The nanobody covered a patch on an RNA methyltransferase from Flavobacterium (possibly one domain of it), where a helix runs through an acidic loop into a short, hydrophobic strand. All structures and outcomes here came from structure prediction, and binding was never measured.

Target: MPFDENNAQRIRTFLQHKEADFFEKKMFGGLVFMVDEKLCCGTRIDKKVGENLLLCRIDDKTYAEALERDDILPMPNAERPMKNYIFITENGWKRNQDLEFWLQKCLDFNPQAKSSKKK

Starting nanobody: QVQLQESGGGLVQAGGSLRLSCAASGRTSDIVTMGWFRQAPGTEREFVAAIFVSDGSAYYADSVKGRFTISIDKAKNTVYLQMNSLKPEDTAVYYCAAKVLEPGAGAKVYWGQGTQVTVSS

Modelled complex:
């Protein structure tokens, strides 16, 4: 499953610096980071878009505001509602400040996120 | 660049139906998604529906799910919004939007001029 190792390390380094309890899992055609056993963020090389995408799981307010912005794509719903998930195209996260902004939004939402492992 | 032309707005009674269209022209081969947003006076613009051009996957705001249907004619680069069971709170200016992947620049959003939908009680 394709993802760029340098970009994965950028995410990993941020989560380690924040002392997040995370593990990595291949999912959604790329690599996801599970924080406190809940999907938090991820990355993949997307064949349809032709770019390295950042996947973010974010709160309702951030999601609604993001859909109007450049560099943001919604995640299509194939099996379940995906309304709290966005993909960010390379221009929106190539600078470390932008990456850290989005990853912090993901960490801020993560305590509210629902876990599929509840049972 | 991409230009968007909306049509189909108007006045309709509550419970009625209306169909909006949005035709895209220009460099349409790089459009990733097309969709609809709406804005009522005194409110922020809100998402209504979007569709991925590549596979037709559709996505809806909770407030319109089950009542509105987005579809696409890829040959004409035209999206449609079928609005059924309309309510007075659906009254707004409806804007077509396209997300275009530009080489080296990521996804850029382009907007239509908007079309008024008014639902009378």
């Amino acid at each position: 499953m394709p993802f760029d190792e340098n970009n994965a390390q950028r995410i990993r380094t941020f989560l380690q610096h924040k002392e997040a309890d995370f593990f990595e899992k291949k999912m959604f055609g790329g690599l996801v980071f599970m924080v406190d056993e809940k999907l938090c963020c991820g990355t993949r090389i997307d064949k349809k878009v032709g770019e390295n995408l950042l996947l973010c799981r974010i709160d309702d307010k951030t999601y609604a505001e993001a859909l109007e912005r450049d560099d943001i794509l919604p995640m299509p719903n194939a099996e379940r509602p995906m309304k709290n998930y966005i993909f960010i195209t390379e221009n929106g996260w190539k600078r470390n400040q932008d990456l850290e902004f989005w990853l912090q939004k993901c960490l801020d939402f993560n305590p509210q996120a629902k876990s599929s492992k509840k049972k | 660049q991409v230009q968007l032309q909306e049509s189909g707005g108007g006045l309709v009674q509550a419970g009625g139906s209306l169909r909006l269209s949005c035709a895209a022209s220009g460099r349409t081969s790089d459009i990733v998604t097309m969709g609809w947003f709406r804005q009522a006076p005194g409110t922020e613009r809100e998402f209504v529906a979007a569709i991925f051009v590549s596979d037709g996957s559709a996505y809806y705001a909770d407030s319109v799910k089950g009542r509105f249907t987005i579809s696409i004619d890829k040959a004409k680069n035209t999206v449609y919004l079928q609005m059924n069971s309309l309510k007075p709170e659906d009254t707004a200016v409806y804007y077509c939007a396209a997300k275009v992947l530009e080489p080296g620049a990521g996804a850029k959003v382009y907007w239509g001029q908007g079309t008024q939908v008014t639902v009378s009680s």

Numbering is sequential along each chain, not by an antibody scheme. At the start, the binder's framework residues F37, F47 and W111 covered target L67 and E68, and its R45 formed a salt bridge with E68. CDR3 followed the loop into the strand, and CDR2 reached target Y63 and P74. Each trial was built on and compared with the best design so far, called the reference.

## Trial 1: D55->S/V109->L

Binder D55 in CDR2 had no consistent contact, while V109 in CDR3 made a backbone hydrogen bond to target D70. The pair came out behind in the prediction. S55 remained unengaged. L109 kept the bond and leaned on target E68, which binder W111 no longer touched. Leucine may have displaced the tryptophan, but the two changes were not separated.

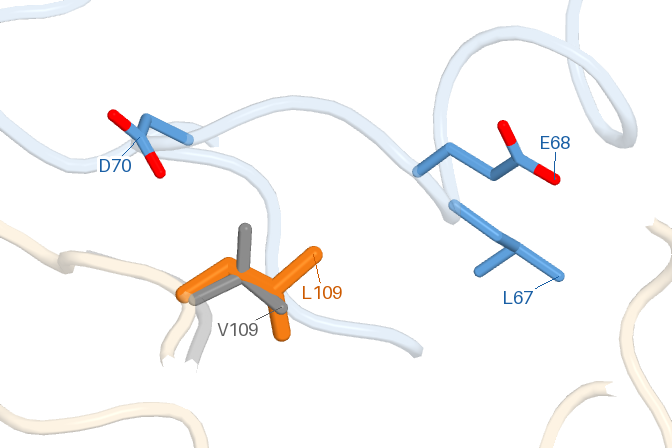
V109->L near target L67, E68 and D70, with the old side chain gray, the new one orange and target residues blue. Each close-up shows one of several predicted models, with close polar atoms joined by dashes; the discussion ignores those that don't recur across predictions.

## Trial 2: G106->A

G106 in CDR3 only grazed target E51 and T89. Predicted affinity fell sharply with alanine, and the model could not place the binder confidently. For a single added methyl group, that suggests either very little room or a backbone shape that needs glycine.

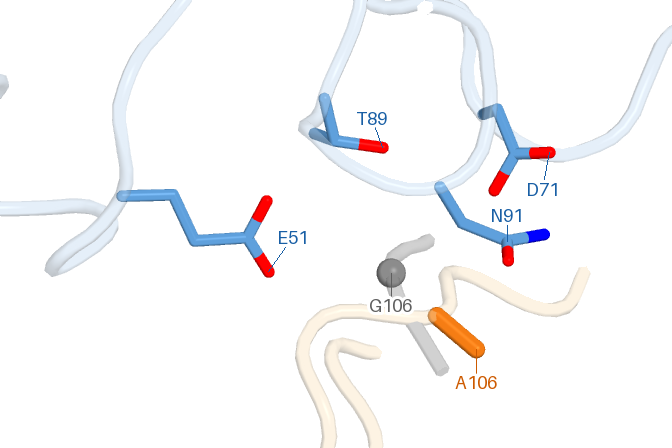
G106->A overlaid on the reference pose, with target E51, D71, T89 and N91.

## Trial 3: F52->Y/S57->N

In CDR2, F52 rested on target P74, and S57 had no regular partner. This variant came out ahead in the prediction and became the reference. Y52 hydrogen-bonded to the P74 backbone and lay against P74 and P76, while N57 brushed target P76 through A78. Binder Y59 traded target Y63 for P74 and M75. Tyrosine plausibly added a polar anchor while keeping a ring against the prolines, though this trial alone could not divide the credit.

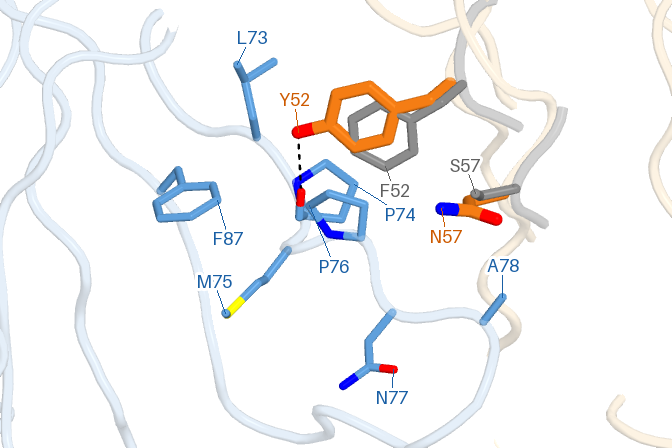
F52->Y/S57->N along target L73 through A78, with F87.

## Trial 4: N57->I/V109->E

Binder N57 lightly touched target P76 through A78, and V109 bonded through its backbone to target D70. Predicted affinity fell. I57 settled against N77 and A78, and E109 kept the bond. However, binder D55 lost a salt bridge to target K48, and Y59 lost packing on target M75 and P76. Either a disturbed CDR2 or an extra negative charge beside the acidic loop could have been responsible.

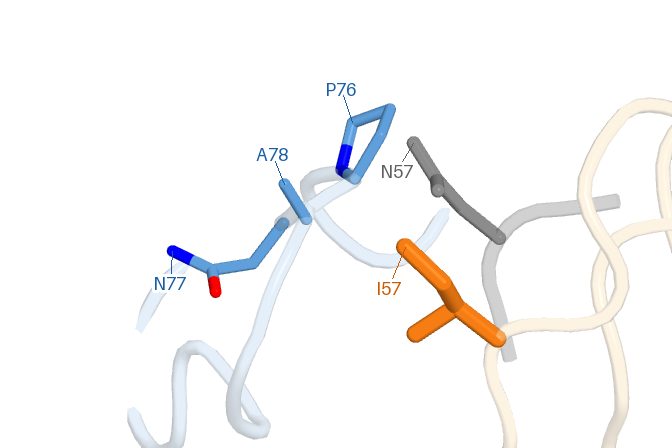
N57->I beside target P76, N77 and A78.

## Trial 5: A107->E

A107 in CDR3 used its backbone to hydrogen-bond with target D71 and T89. Glutamate came out far behind in the prediction, with no reliable pose. With the main chain held so close to the target, a long side chain probably had nowhere to go.

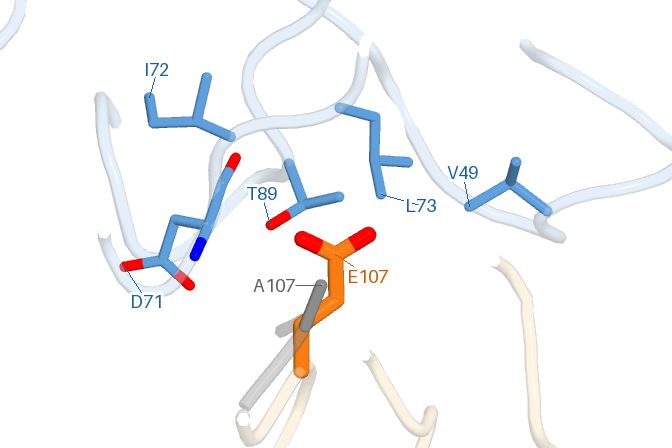
A107->E overlaid on the reference pose, with target V49, D71, I72, L73 and T89.

## Trial 6: G106->D

Binder G106 skimmed target E51, D71, T89 and N91. With aspartate, predicted affinity dropped steeply and the placement became uncertain. The nearby acids may have repelled it, but neutral alanine had also fared badly, so losing glycine was the simpler explanation.

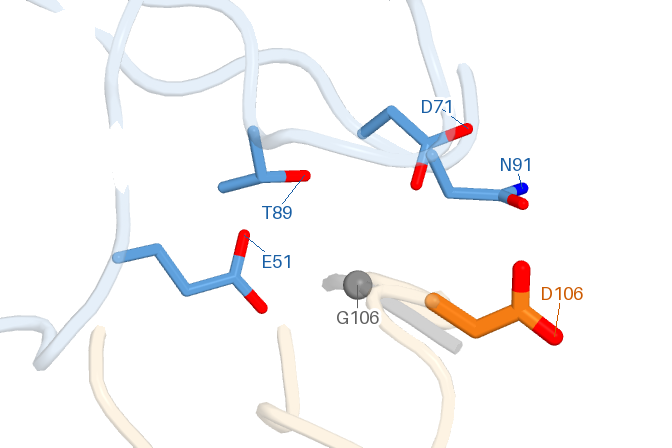
G106->D overlaid on the reference pose, with target E51, D71, T89 and N91.

## Trial 7: Y59->I

Y59 in CDR2 lay across target P74, M75 and P76 and hydrogen-bonded to the backbones of M75 and N77. Predicted affinity rose, and I59 was carried forward. Isoleucine covered the same three residues without either bond. A compact hydrophobic group may have fitted this nonpolar stretch better, although the contacts alone did not explain the gain.

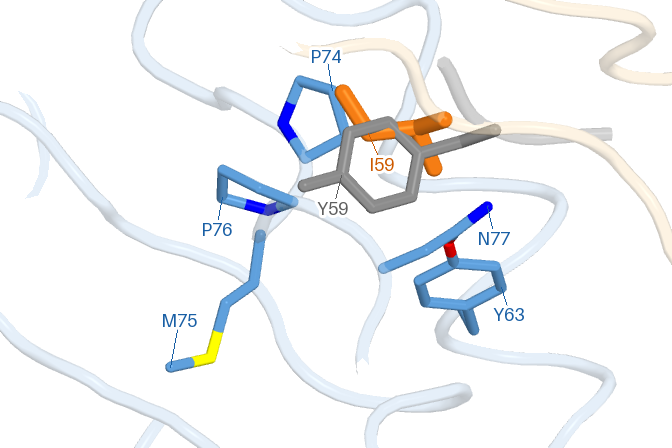
Y59->I with target Y63 and P74 through N77.

## Trial 8: Y52->F

Binder Y52 hydrogen-bonded to the backbone of target P74 and touched P76. Going back to phenylalanine put the design behind in the prediction. F52 lay on P74, M75 and P76 but could not make the bond. Binder D62 also lost its salt bridge to target K83, which now sat near the like charge of binder K65. This single change suggested that the hydroxyl was useful, perhaps by holding CDR2 in position.

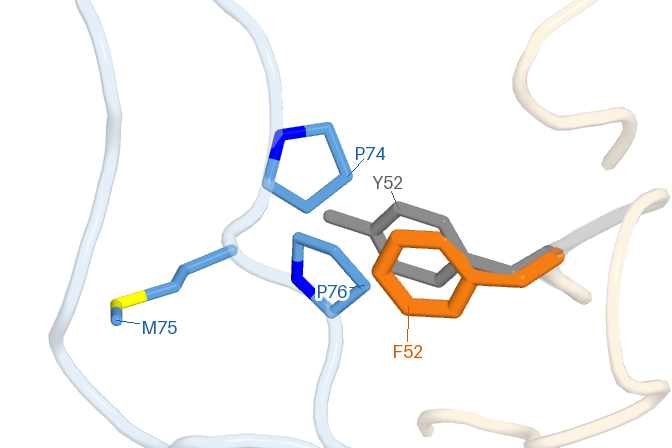
Y52->F with target P74, M75 and P76, the old binder overlaid on the new pose.

## Trial 9: T33->I

T33 in CDR1 made only glancing contact with target L73. Isoleucine lowered predicted affinity by a wide margin. Yet I33 packed against target L67 and P74, and binder K99 gained contact with L67 and I72. Those additions did not explain the loss; crowding near K99 was one possibility.

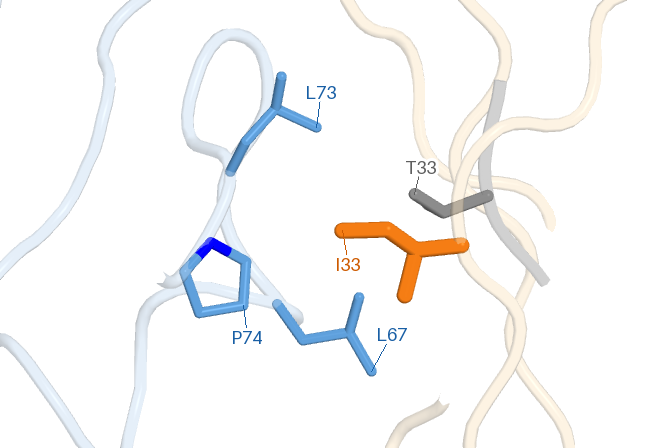
T33->I among target L67, L73 and P74.

## Trial 10: G106->E

Binder G106 still sat at the fringe of target E51, D71, T89 and N91. The glutamate variant came out far behind in the prediction. This time there was a pose, with E106 against N91. As with alanine and aspartate, the likely cost was giving up glycine's small size or backbone freedom.

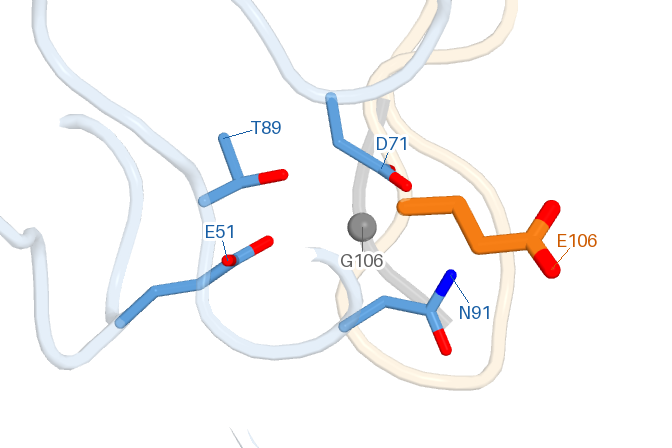
G106->E near target E51, D71, T89 and N91.

## Trial 11: Y52->R

Binder Y52 bonded to the target's P74 backbone and rested on P76. Predicted affinity fell heavily with arginine, and no dependable pose emerged. Arginine can donate hydrogen bonds, but its flexible, charged side chain was presumably a poor substitute for an aromatic ring against proline.

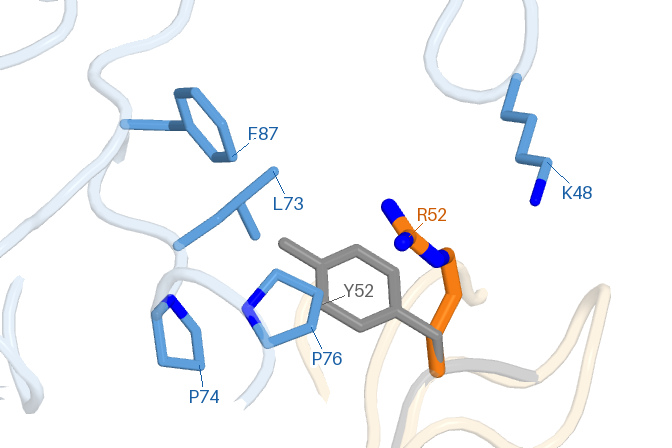
Y52->R overlaid on the reference pose, with target K48, L73, P74, P76 and F87.

## Trial 12: I59->Y/L101->Y

Binder I59 covered target P74 through P76, and L101 in CDR3 lay against target V49 and E51. Together the tyrosines came out well behind in the prediction, a large loss. The binder shifted: Y101 hydrogen-bonded to E51 and met L73 and T89, while Y59 moved to target Y63. The Y52 hydrogen bond and D62 salt bridge both disappeared. Y59 was already the less favored option, so the loss could not be assigned to Y101 alone.

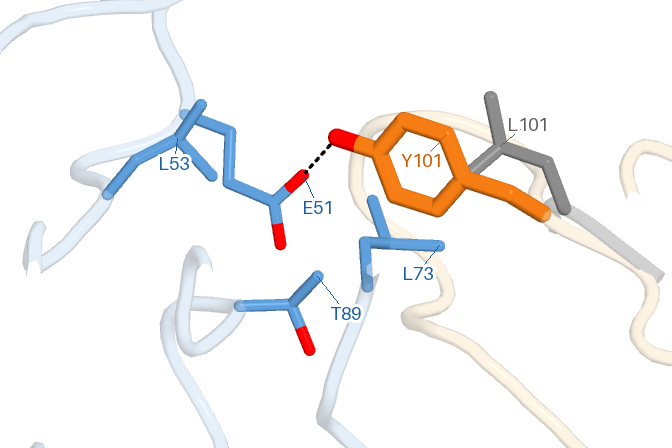
L101->Y with target E51, L53, L73 and T89, the old binder overlaid on the new pose.

## Trial 13: K99->R

K99 in CDR3 hydrogen-bonded to the backbones of target L67, R69 and I72 and lay against L73. Predicted affinity fell with arginine. R99 kept all three bonds but lost the L73 contact, while binder K108 picked up target D70. Lysine's compact ammonium group probably suited this cluster of backbone carbonyls better than a broad, flat guanidinium.

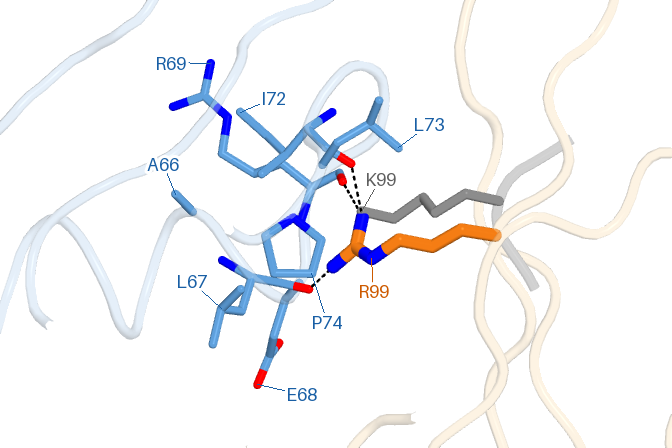
K99->R with target A66 through R69 and I72 through P74.

## Trial 14: Y52->M

Binder Y52 supplied a ring against target P76 and a hydrogen bond to the P74 backbone. Methionine left the design far behind in the prediction. M52 still touched P76, and binder K108 gained contact with target D70, but the bond was gone. Since phenylalanine had cost less, both the ring and the hydroxyl seemed to matter.

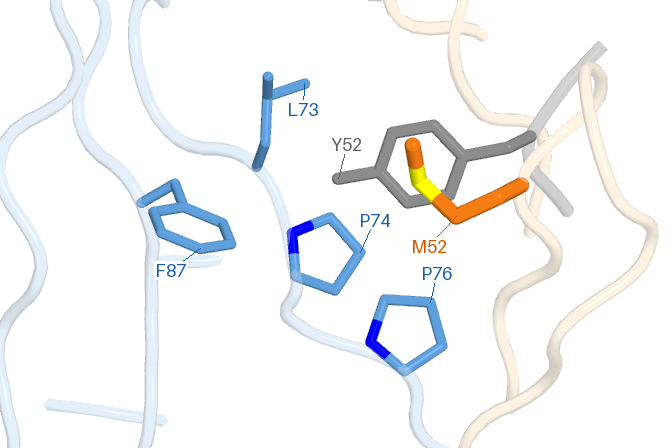
Y52->M near target L73, P74, P76 and F87.

## Trial 15: P103->R

P103 in CDR3 had no persistent contact with the target. Arginine came out ahead in the prediction and joined the reference. R103 had no steady partner either, though binder A107 now packed against target T89. The effect was probably indirect: removing proline may have let the loop settle, or positive charge may have complemented the acidic surface from a distance.

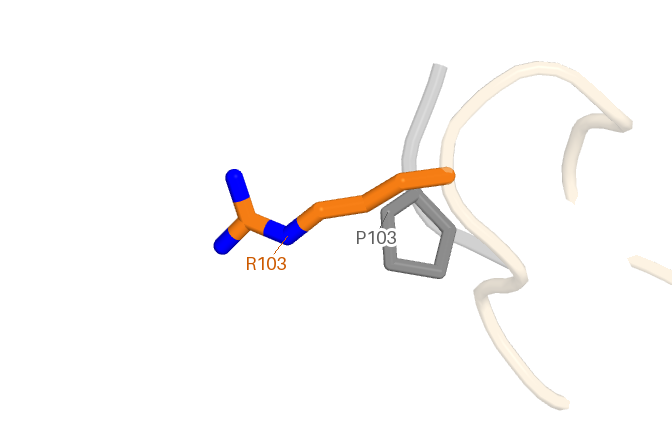
P103->R, with no target residue close enough to be drawn.

## Trial 16: L101->F

Binder L101 sat against target V49 and E51. With phenylalanine, predicted affinity fell. F101 touched only E51, and both the binder's D55 salt bridge to target K48 and its A107 packing on target T89 were lost. As with tyrosine, the ring left V49, suggesting that leucine's branched shape fitted better.

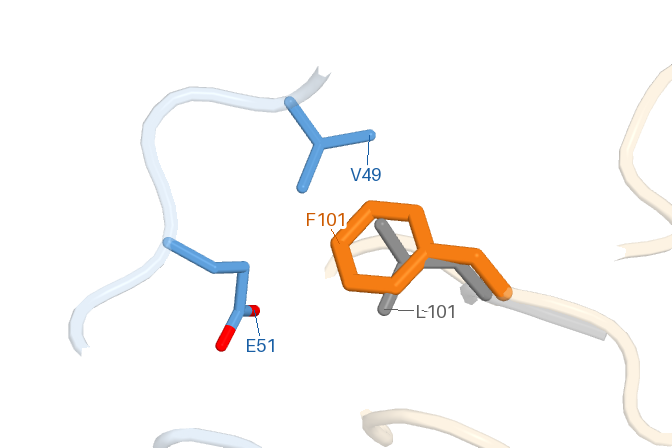
L101->F beside target V49 and E51.

## Trial 17: A107->K

Binder A107 made backbone hydrogen bonds to target D71 and nestled against T89. Lysine came out far behind in the prediction and gave no trustworthy pose. Both charges had now fared badly here, which pointed to limited space, or poor tolerance of any charge, more than repulsion by the acidic loop.

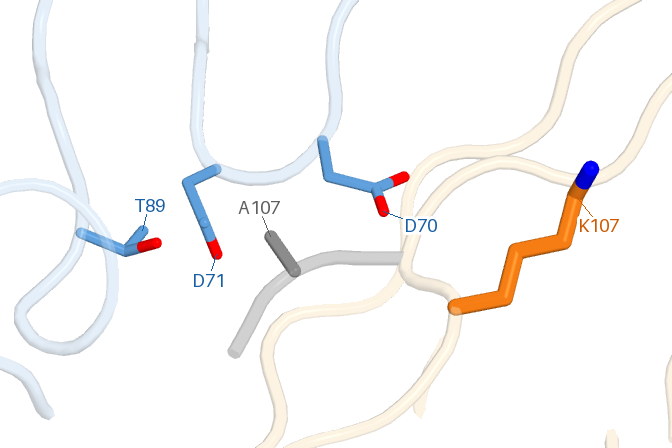
A107->K overlaid on the reference pose, with target D70, D71 and T89.

## The resulting design

The best design came from trial 15 and carried F52->Y/S57->N/Y59->I/P103->R. It came out far ahead of the start in the prediction, with a confidently modelled interface.

Final nanobody: QVQLQESGGGLVQAGGSLRLSCAASGRTSDIVTMGWFRQAPGTEREFVAAIYVSDGNAIYADSVKGRFTISIDKAKNTVYLQMNSLKPEDTAVYYCAAKVLERGAGAKVYWGQGTQVTVSS

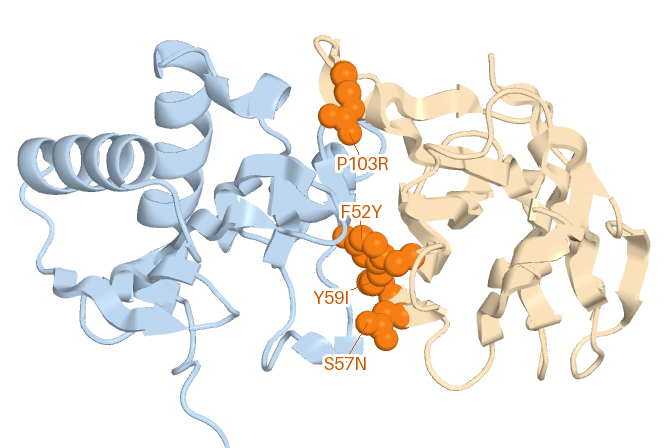
The whole final complex, with the target pale blue, the binder pale orange and side chains that differ from the start as orange spheres.

## What this target wants

The predictions favored close backbone recognition of target L67 through I72. That meant lysine at binder 99 to reach the carbonyls, glycine at 106, and a small alanine at 107 bonding to target D71. Binder F37, R45, F47 and W111 covered target L67 and E68, though they were never varied. The final model also paired binder D55, D62 and K108 with target K48, K83 and D70, respectively.

Over target P74 through P76, the predictions favored tyrosine at binder 52, with both ring and hydroxyl, and a compact hydrophobic isoleucine at 59. N57 was retained, but its own contribution was never isolated. Leucine at binder 101 suited target V49, and arginine at 103 was preferred to proline without directly touching the target.

The changes to avoid, on these predictions, were adding a side chain at binder 106, long charged residues at 107, nonaromatic residues at 52, rings at 101, arginine at 99 and isoleucine at 33. New contacts often accompanied a lower predicted affinity, so they were a poor guide unless the surrounding fit was considered too.